# Mutating a minibinder against a lipocalin-like protein

The target is a lipocalin-like domain-containing protein from Prolixibacteraceae.

Target sequence: MKKVFFFLVTVLFSVTAMSQVNFSGSWKLNTSKSELGAEFTMSPKEVIVTQSGNDLKVEKHSEFQGQEINTTNKYTLDGKECINIGFMESEQKSTAVWADDKKSLKITTKFSMGDMGEEMSFVEVYSMNEGNLSIEASTSSSFGEMSETGVYDKQ

Starting binder: MSAKELLEEAIELAKELAKKGGIDDNVIPAIQLVRKVYKEDPDSPPLSKFMKKFIKLLKKYLKEIQ

This is the structural model for those sequences.
């Protein structure tokens, strides 16, 4: 007598949740570790990050030509479009997308120069480097592109 | 106006906006990009076109503040 055994092969799809890097903190620009513009920088001198769950708030303290410039932007970390209202009710449209390993965060912002038929992209990549926050900031338009890397010490 | 004069005007307008109420996150990157491209190709027609539009926008903001 031959007994036939039927094996049900159940394919279990195991999804391993990878931990998101948490960039929360008060961060001060370390110019000696950074790669900045020669005459002035677009990198803030201080960045305050508040990251909790799907929510990210970024406060930037910058200096331009002796003037302090302080901005606050909020994002969701799910790749959905976020709108931040800037000076004079200007709209900035951004997405925040994790790399596959959840170790770097890419924030892409498109800035329309009004209804003048020109757009500018601003891209920031947040990552950690041995306890420092690294922000690689890139800006591009139809006529050129450039980047800086700001490296920040935790305060 | 020359590209140099346009760049200098854009920087001065942005400084005035910062004094009077602030500027958005994208203004400094825009000026930095313009300055870099100006150094590489100061006679670029796309650069000159952008700079004229950018200055017009900054002047509009200054007028609306006042």
């Amino acid at each position: 007598m031959k007994k036939v055994f039927f094996f049900l092969v159940t394919v279990l799809f195991s999804v391993t949740a990878m931990s998101q890097v948490n960039f929360s903190g008060s961060w001060k620009l370390n110019t000696s570790k950074s790669e900045l513009g020669a005459e002035f920088t677009m990198s803030p001198k201080e960045v305050i990050v508040t990251q909790s769950g799907n929510d990210l708030k970024v406060e930037k303290h910058s200096e331009f030509q002796g003037q302090e410039i302080n901005t606050t932007n909020k994002y969701t970390l799910d790749g959905k479009e976020c709108i931040n209202i800037g000076f004079m009710e200007s709209e900035q449209k951004s997405t925040a997308v994790w790399a596959d390993d959840k170790k770097s965060l890419k924030i892409t912002t498109k800035f329309s120069m009004g209804d003048m038929g020109e757009e500018m992209s601003f891209v920031e990549v947040y990552s950690m480097n041995e306890g420092n926050l690294s922000i690689e900031a890139s800006t591009s338009s139809s006529f050129g592109e450039m980047s800086e890397t700001g490296v920040y010490d935790k305060q | 106006m020359s590209a140099k004069e346009l760049l200098e005007e854009a920087i001065e307008l942005a400084k005035e906006l910062a004094k009077k109420g602030g500027i958005d996150d994208n203004v400094i990157p825009a000026i930095q990009l313009v300055r870099k491209v100006y150094k590489e190709d100061p006679d670029s027609p796309p650069l000159s076109k952008f700079m004229k539009k950018f200055i017009k926008l900054l002047k509009k903001y200054l007028k609306e503040i006042q």

All structures and outcomes are computed rather than measured, with each effect inferred by comparing predicted interfaces.

## 1. K19->L/I28->T

In the starting binder, the first lead, K19 in helix 1 touches target Q67, and I28 in helix 2 contacts target M42 and F64. Against this lead, K19->L/I28->T likely loses on binding. L19 still meets Q67, but T28 loses F64, perhaps because threonine offers the ring less nonpolar surface.

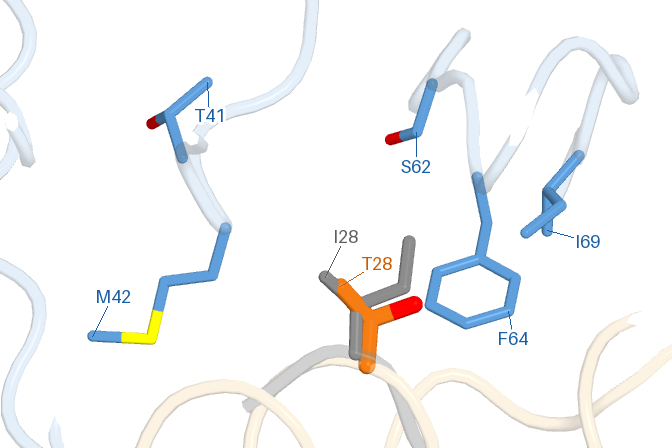
I28->T with target M42, F64 and I69, showing the old side chain in gray, the new one in orange and target residues in blue. These views use one predicted model apiece and draw its polar contacts as dashes; only those that persist from model to model count as bonds in the text.

## 2. D25->N/L33->M

In helix 2, D25 forms a salt bridge with target K60 and hydrogen bonds with target T71 and N73, while L33 lies along target S140 and F143 to M146. With both mutations, binding is likely to be poorer. M33 spreads to target M120, T139 and S141, but neutral N25 loses K60 and N73, which may outweigh the extra packing.

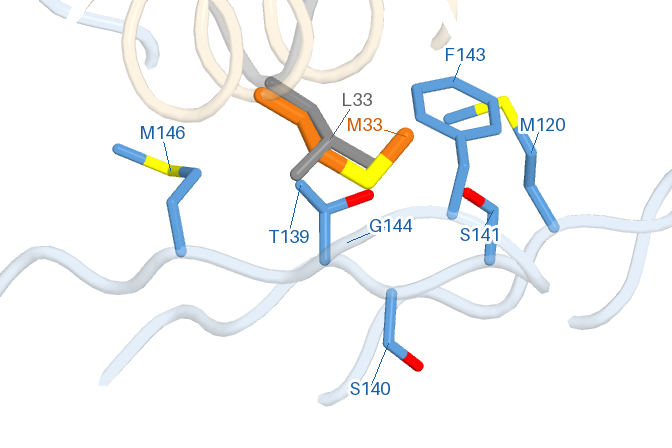
L33->M with target M120, T139, F143 and M146.

## 3. L58->F

L58 in helix 3 has no consistent target contact. The binder carrying L58->F is predicted to outperform the current lead and replaces it. F58 only grazes target M113, and small shifts occur elsewhere, so the contacts do not clearly explain the gain.

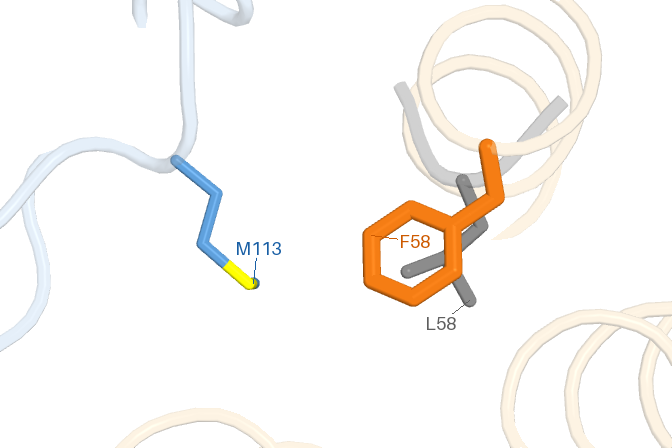
L58->F with target M113.

## 4. I31->K/V34->I/F50->E

I31 contacts target F64, V34 contacts target F143, and F50 in helix 3 covers target M113, M116, E118, M120 and F143. Against the current lead, this combination likely loses heavily on binding. The variant cannot be placed reliably on the target. Putting charges on largely hydrophobic patches is a plausible cause, though no mutation is isolated.

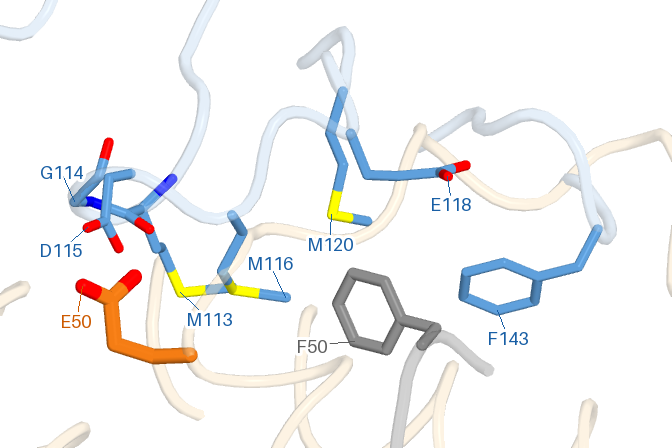
F50->E, superposed on the earlier design's pose, with target M113, M116, E118, M120 and F143.

## 5. Q32->E

Q32 in helix 2 lies against target F40 and M146 and hydrogen-bonds to the F40 backbone. If Q32->E is made, binding is likely to be much poorer. E32 keeps these contacts, although binder D24, D25 and K36 lose hydrogen bonds. The site may need glutamine's particular shape and neutral amide, with acidic target E39 and E148 nearby to repel a carboxylate.

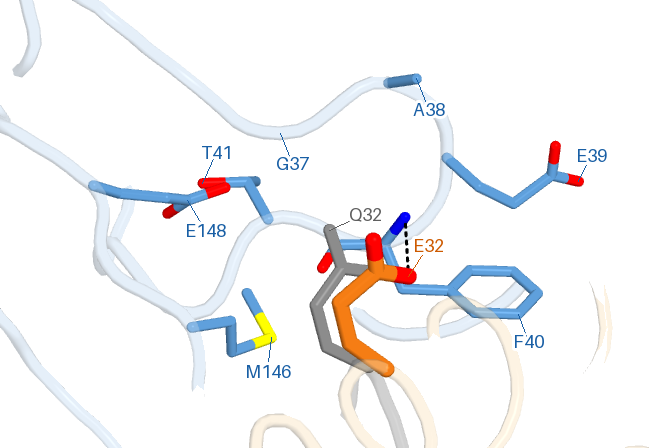
Q32->E with target E39, F40, M146 and E148.

## 6. G22->V/N26->F/Q32->W

Loop residue G22 brushes target F87, N26 in helix 2 touches target F111 and hydrogen-bonds to target Q92, and Q32 meets target F40 and M146. The binder carrying these mutations is predicted to fall far short of the current lead. F26 trades the Q92 bond for target F122, and W32 extends to target T41 and M42. The rings add contacts but may fit these partly polar sites badly.

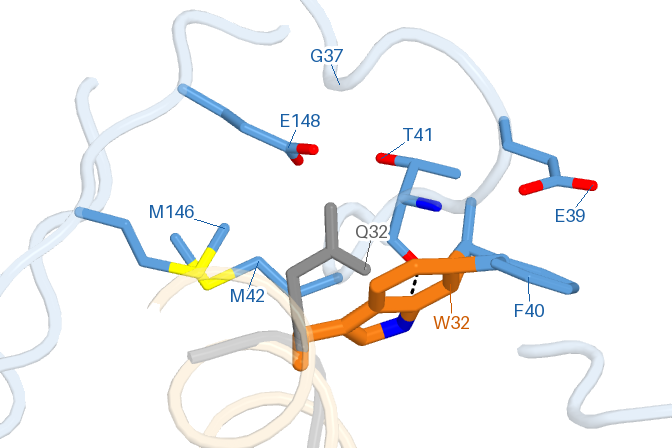
Q32->W with target F40, T41, M42 and M146.

## 7. Q32->N/F50->R/L57->V

Q32 contacts target F40 and M146, F50 spans the patch from target M113 to F143, and L57 in helix 3 touches target M113, G114 and M116. Against the current lead, this set likely loses by a wide margin. N32 keeps its partners, and R50 forms a salt bridge with target E118. However, R50 and V57 both leave M113 and M116, with V57 moving to target M88. The bridge probably cannot repay the lost hydrophobic cover.

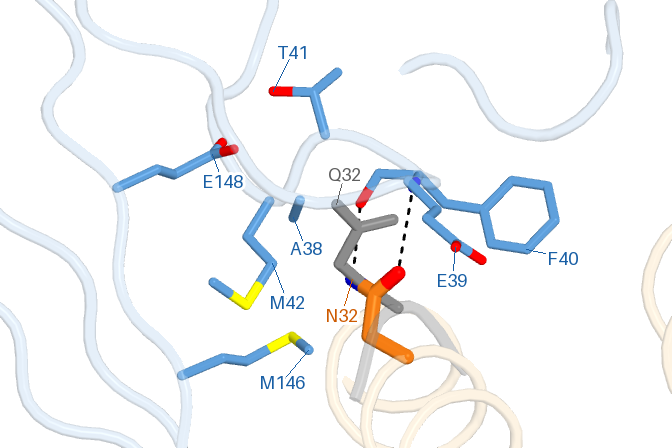
Q32->N with target F40, M146 and E148.

## 8. A30->I/P46->K

A30 in helix 2 touches target M120, and P46 in helix 3 touches target F143. With both mutations, binding is likely to be better, and the variant becomes the current lead. I30 reaches target F111 and M113 as well as M120, while K46 stays on F143. Isoleucine plausibly fills hydrophobic space that alanine leaves open, but either mutation could contribute.

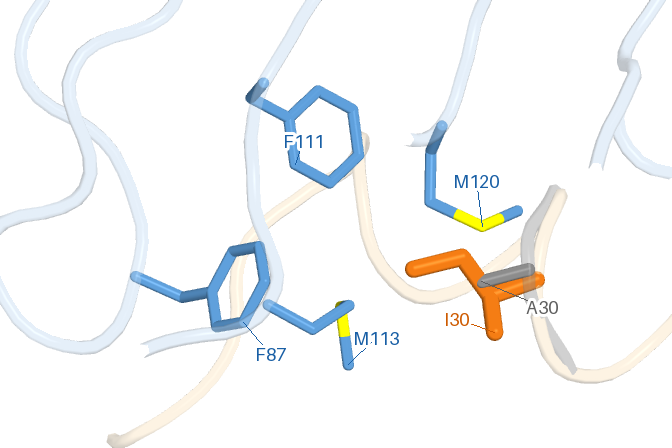
A30->I with target F87, F111, M113 and M120.

## 9. K15->R/I28->F

K15 in helix 1 touches target Q65, and I28 now sits against target F64 and I69. The binder carrying K15->R/I28->F is predicted to underperform the current lead. R15 keeps Q65 and F28 adds target M42 and S62, but binder D25 loses its salt bridge to target K60. Together with step 1, this suggests that position 28 suits a medium-sized aliphatic side chain, although neither step changes it alone.

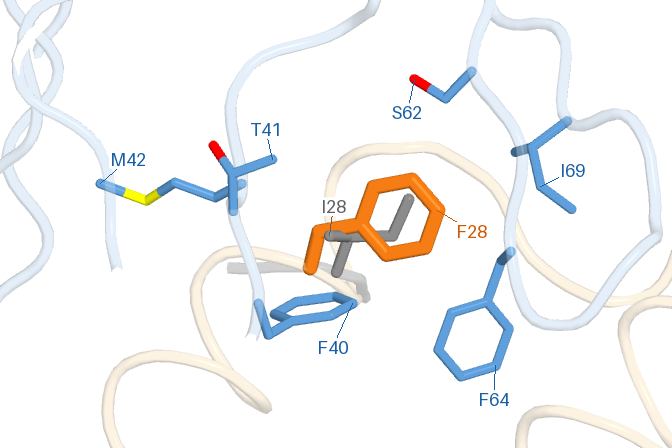
I28->F with target M42, S62, F64 and I69.

## 10. Y61->E

Y61, late in helix 3, rests against target M88. Against the current lead, Y61->E likely ties on binding, and the lead keeps tyrosine. E61 still touches M88, suggesting that this contact does not require a ring.

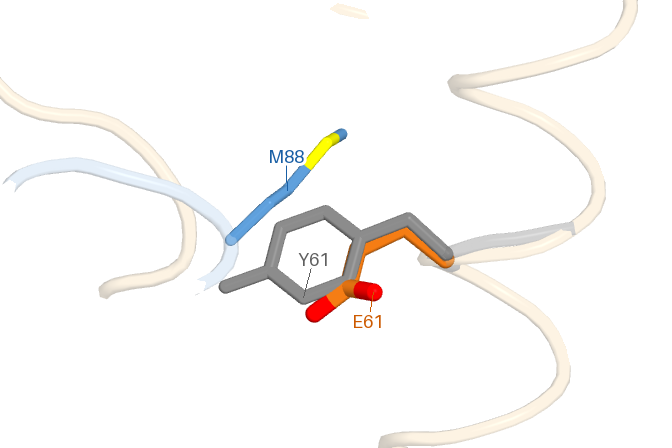
Y61->E with target M88.

## 11. A14->W/L47->I/L57->W

A14 in helix 1 touches target F64, L47 in helix 3 touches target F143, and L57 meets target M88, M113, G114 and M116. If these mutations are made, binding is likely to be far poorer. I47 keeps F143, W14 adds target Q67 and I69, and W57 adds target F87. Binder A18 and K19 lose Q67, so the added bulk may displace helix 1.

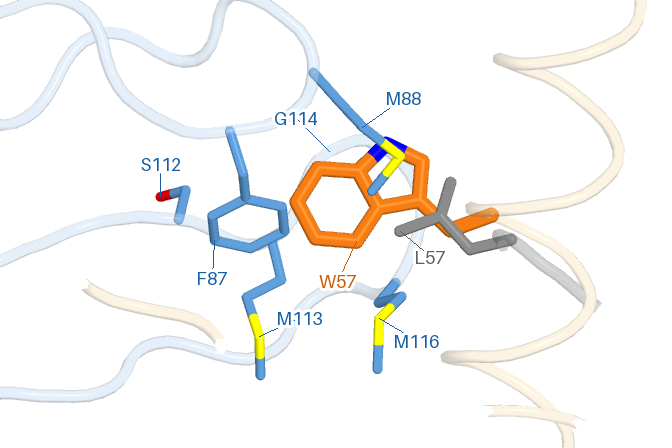
L57->W with target F87, M88, M113 and M116.

## 12. L33->G/F54->M/L57->Y

L33 covers target T139 and F143 to M146, F54 in helix 3 lightly touches target M113 and M116, and L57 meets the same methionines along with target M88 and G114. This variant is predicted to bind much less well than the current lead. M54 contacts M116 and Y57 exchanges G114 for target F87, while G33 only skims F143 and M146. Glycine probably leaves a gap and may also destabilize helix 2.

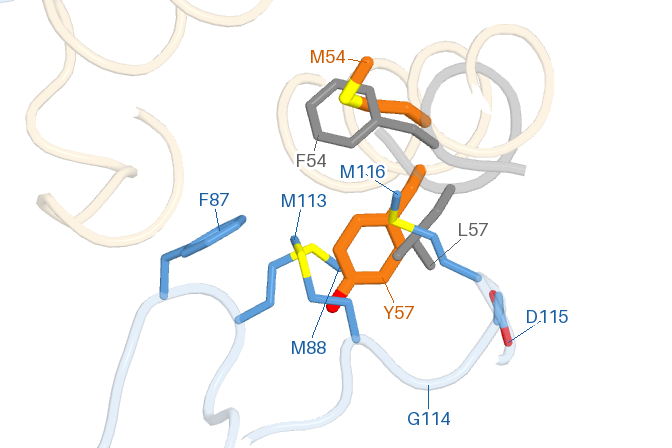
L57->Y and F54->M with target F87, M88, M113 and M116.

## 13. D24->L/Q32->L/F58->W

Loop residue D24 contacts target T71, G86 and F87 and hydrogen-bonds to the F87 backbone. Q32 meets target F40, T41, M42 and M146, and F58 now rests on target F87 and M88. Against the current lead, this trio likely loses heavily. L32 keeps its neighbors, but L24 shifts to target I69, W58 retains only slight contact with M88, and binder D25 loses its salt bridge. Weaker anchoring around F87 may be responsible.

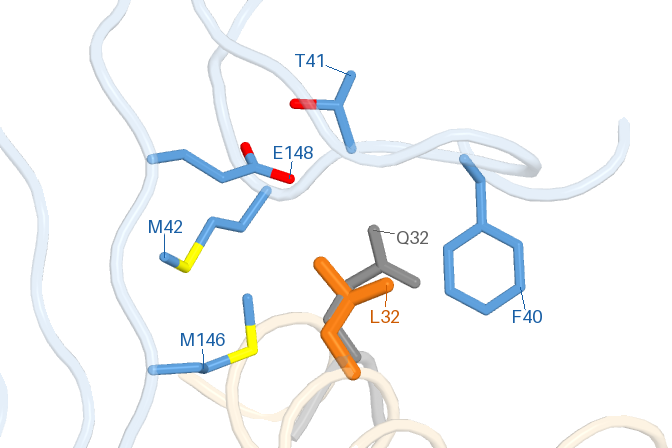
Q32->L with target F40, T41, M42 and M146.

## 14. K36->R

K36 in helix 2 touches target M146 and hydrogen-bonds to the backbone of target E145. If K36->R is made, binding is likely to be comparable, so the lead keeps lysine. R36 retains M146 without the hydrogen bond, which therefore appears dispensable when the side chain remains long and basic.

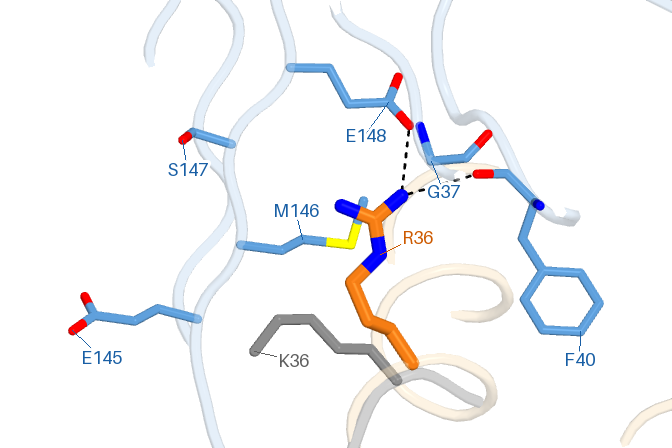
K36->R with target E145, M146 and E148.

## 15. D24->K/D25->E/L33->S

D24 hydrogen-bonds to the backbone of target F87, D25 pairs with target K60, and L33 covers target T139 and F143 to M146. The binder carrying these mutations is predicted to underperform the current lead. K24 loses the backbone bond, E25 loses the salt bridge despite keeping its charge, and S33 makes only glancing contacts. Aspartate's reach may matter at 25, and leucine's shape at 33.

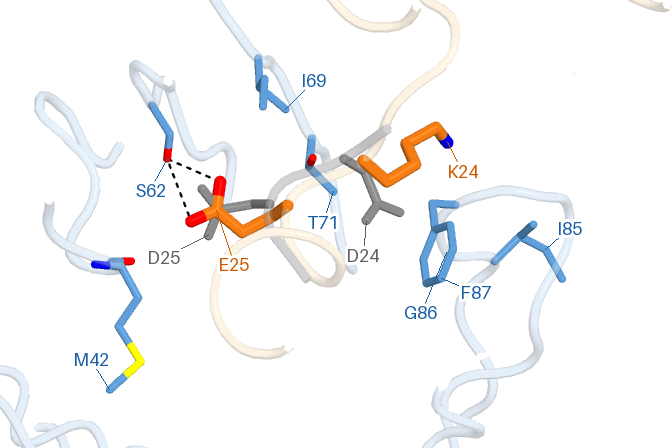
D25->E and D24->K with target S62, T71, G86 and F87.

## 16. G22->A/N26->K/P29->N

G22 brushes target F87. N26 contacts target F87, Q92 and F111, hydrogen-bonding to Q92, and P29 in helix 2 meets target M42, F122 and T139. Against the current lead, this combination likely wins on binding and is carried forward. A22 still only brushes F87, and N29 loses T139. K26 adds F122 but approaches the like charge of target K60, while binder D24 takes over the Q92 bond. The contacts give no clear reason for the gain, though replacing a proline may relax helix 2.

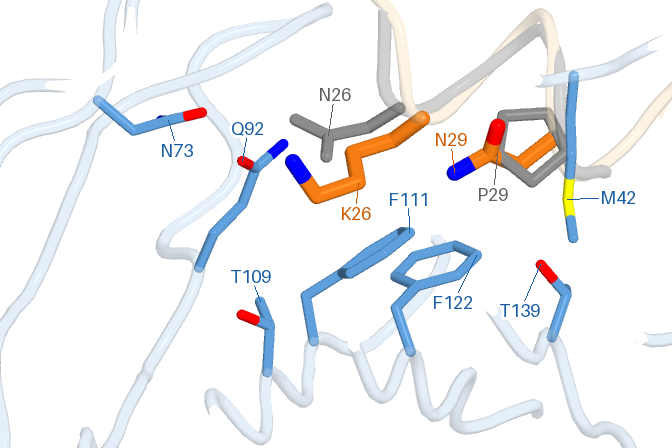
N26->K and P29->N with target M42, Q92, F111, F122 and T139.

## 17. K46->R

K46 lies against target F143. If K46->R is made, binding is likely to be about the same, and the lead is unchanged. R46 keeps F143 and adds a hydrogen bond to the backbone of target S142. That bond may be worth little on a loop where water can compete.

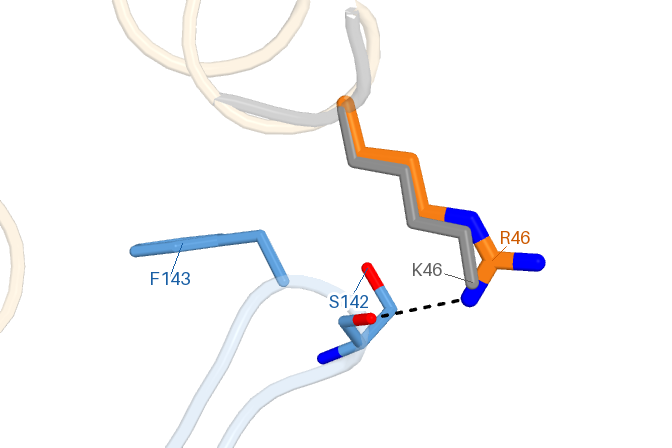
K46->R with target S142 and F143.

## 18. I31->R/K46->R/F54->A

I31 contacts target F64, K46 contacts target F143, and F54 contacts target M113. The binder carrying these mutations is predicted to fall far below the current lead. No dependable binding pose emerges. Because K46->R alone is tolerated, suspicion falls on the charge at 31, echoing step 4, or on the space left by trimming F54.

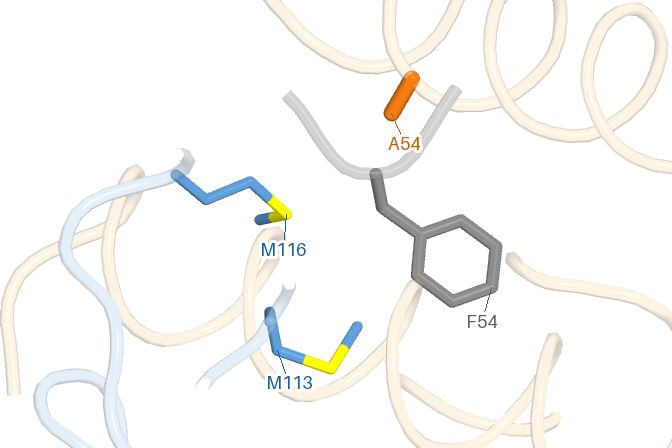
F54->A, superposed on the earlier design's pose, with target M113 and M116.

## What the predictions favor

The best design is the lead from step 16, carrying G22->A/N26->K/P29->N/A30->I/P46->K/L58->F. It is predicted to bind far better than the starting binder, and its interface is modelled with confidence.

Final binder: MSAKELLEEAIELAKELAKKGAIDDKVINIIQLVRKVYKEDPDSPKLSKFMKKFIKLFKKYLKEIQ

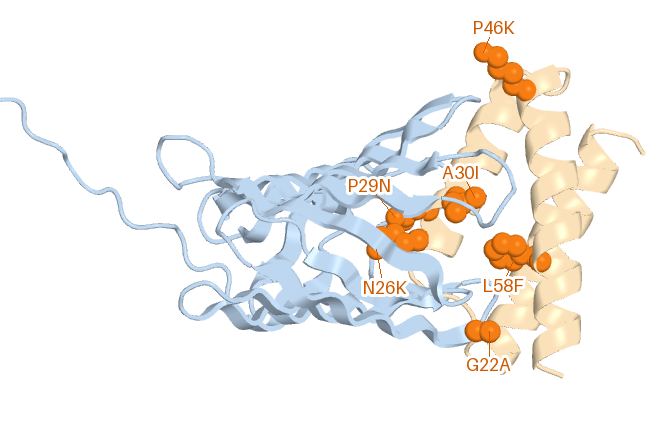
The final complex, with the target in pale blue, the binder in pale orange and side chains that differ from the start as orange spheres.

The predictions favor well-fitted hydrophobic side chains along helices 2 and 3. Binder I28 and I31 meet target F64, I30 reaches target F111, M113 and M120, and L33 lies along target F143 to M146. Binder F50, F54, L57 and F58 together cover target F87, M88, M113, M116 and F143.

They also favor specific polar residues: aspartate at binder position 24 for the target F87 backbone, aspartate at 25 for target K60, and glutamine at 32 beside target F40 and T41. Binder positions 36 and 46 accept lysine or arginine, and 61 accepts glutamate.

The clearest change to avoid is an acid at binder position 32. Multiple-mutation steps also argue, less directly, against charges at 31 or 50, very small residues at 33 or 54, and large rings at 14, 28, 32 or 57. Extra contacts alone do not ensure better predicted binding.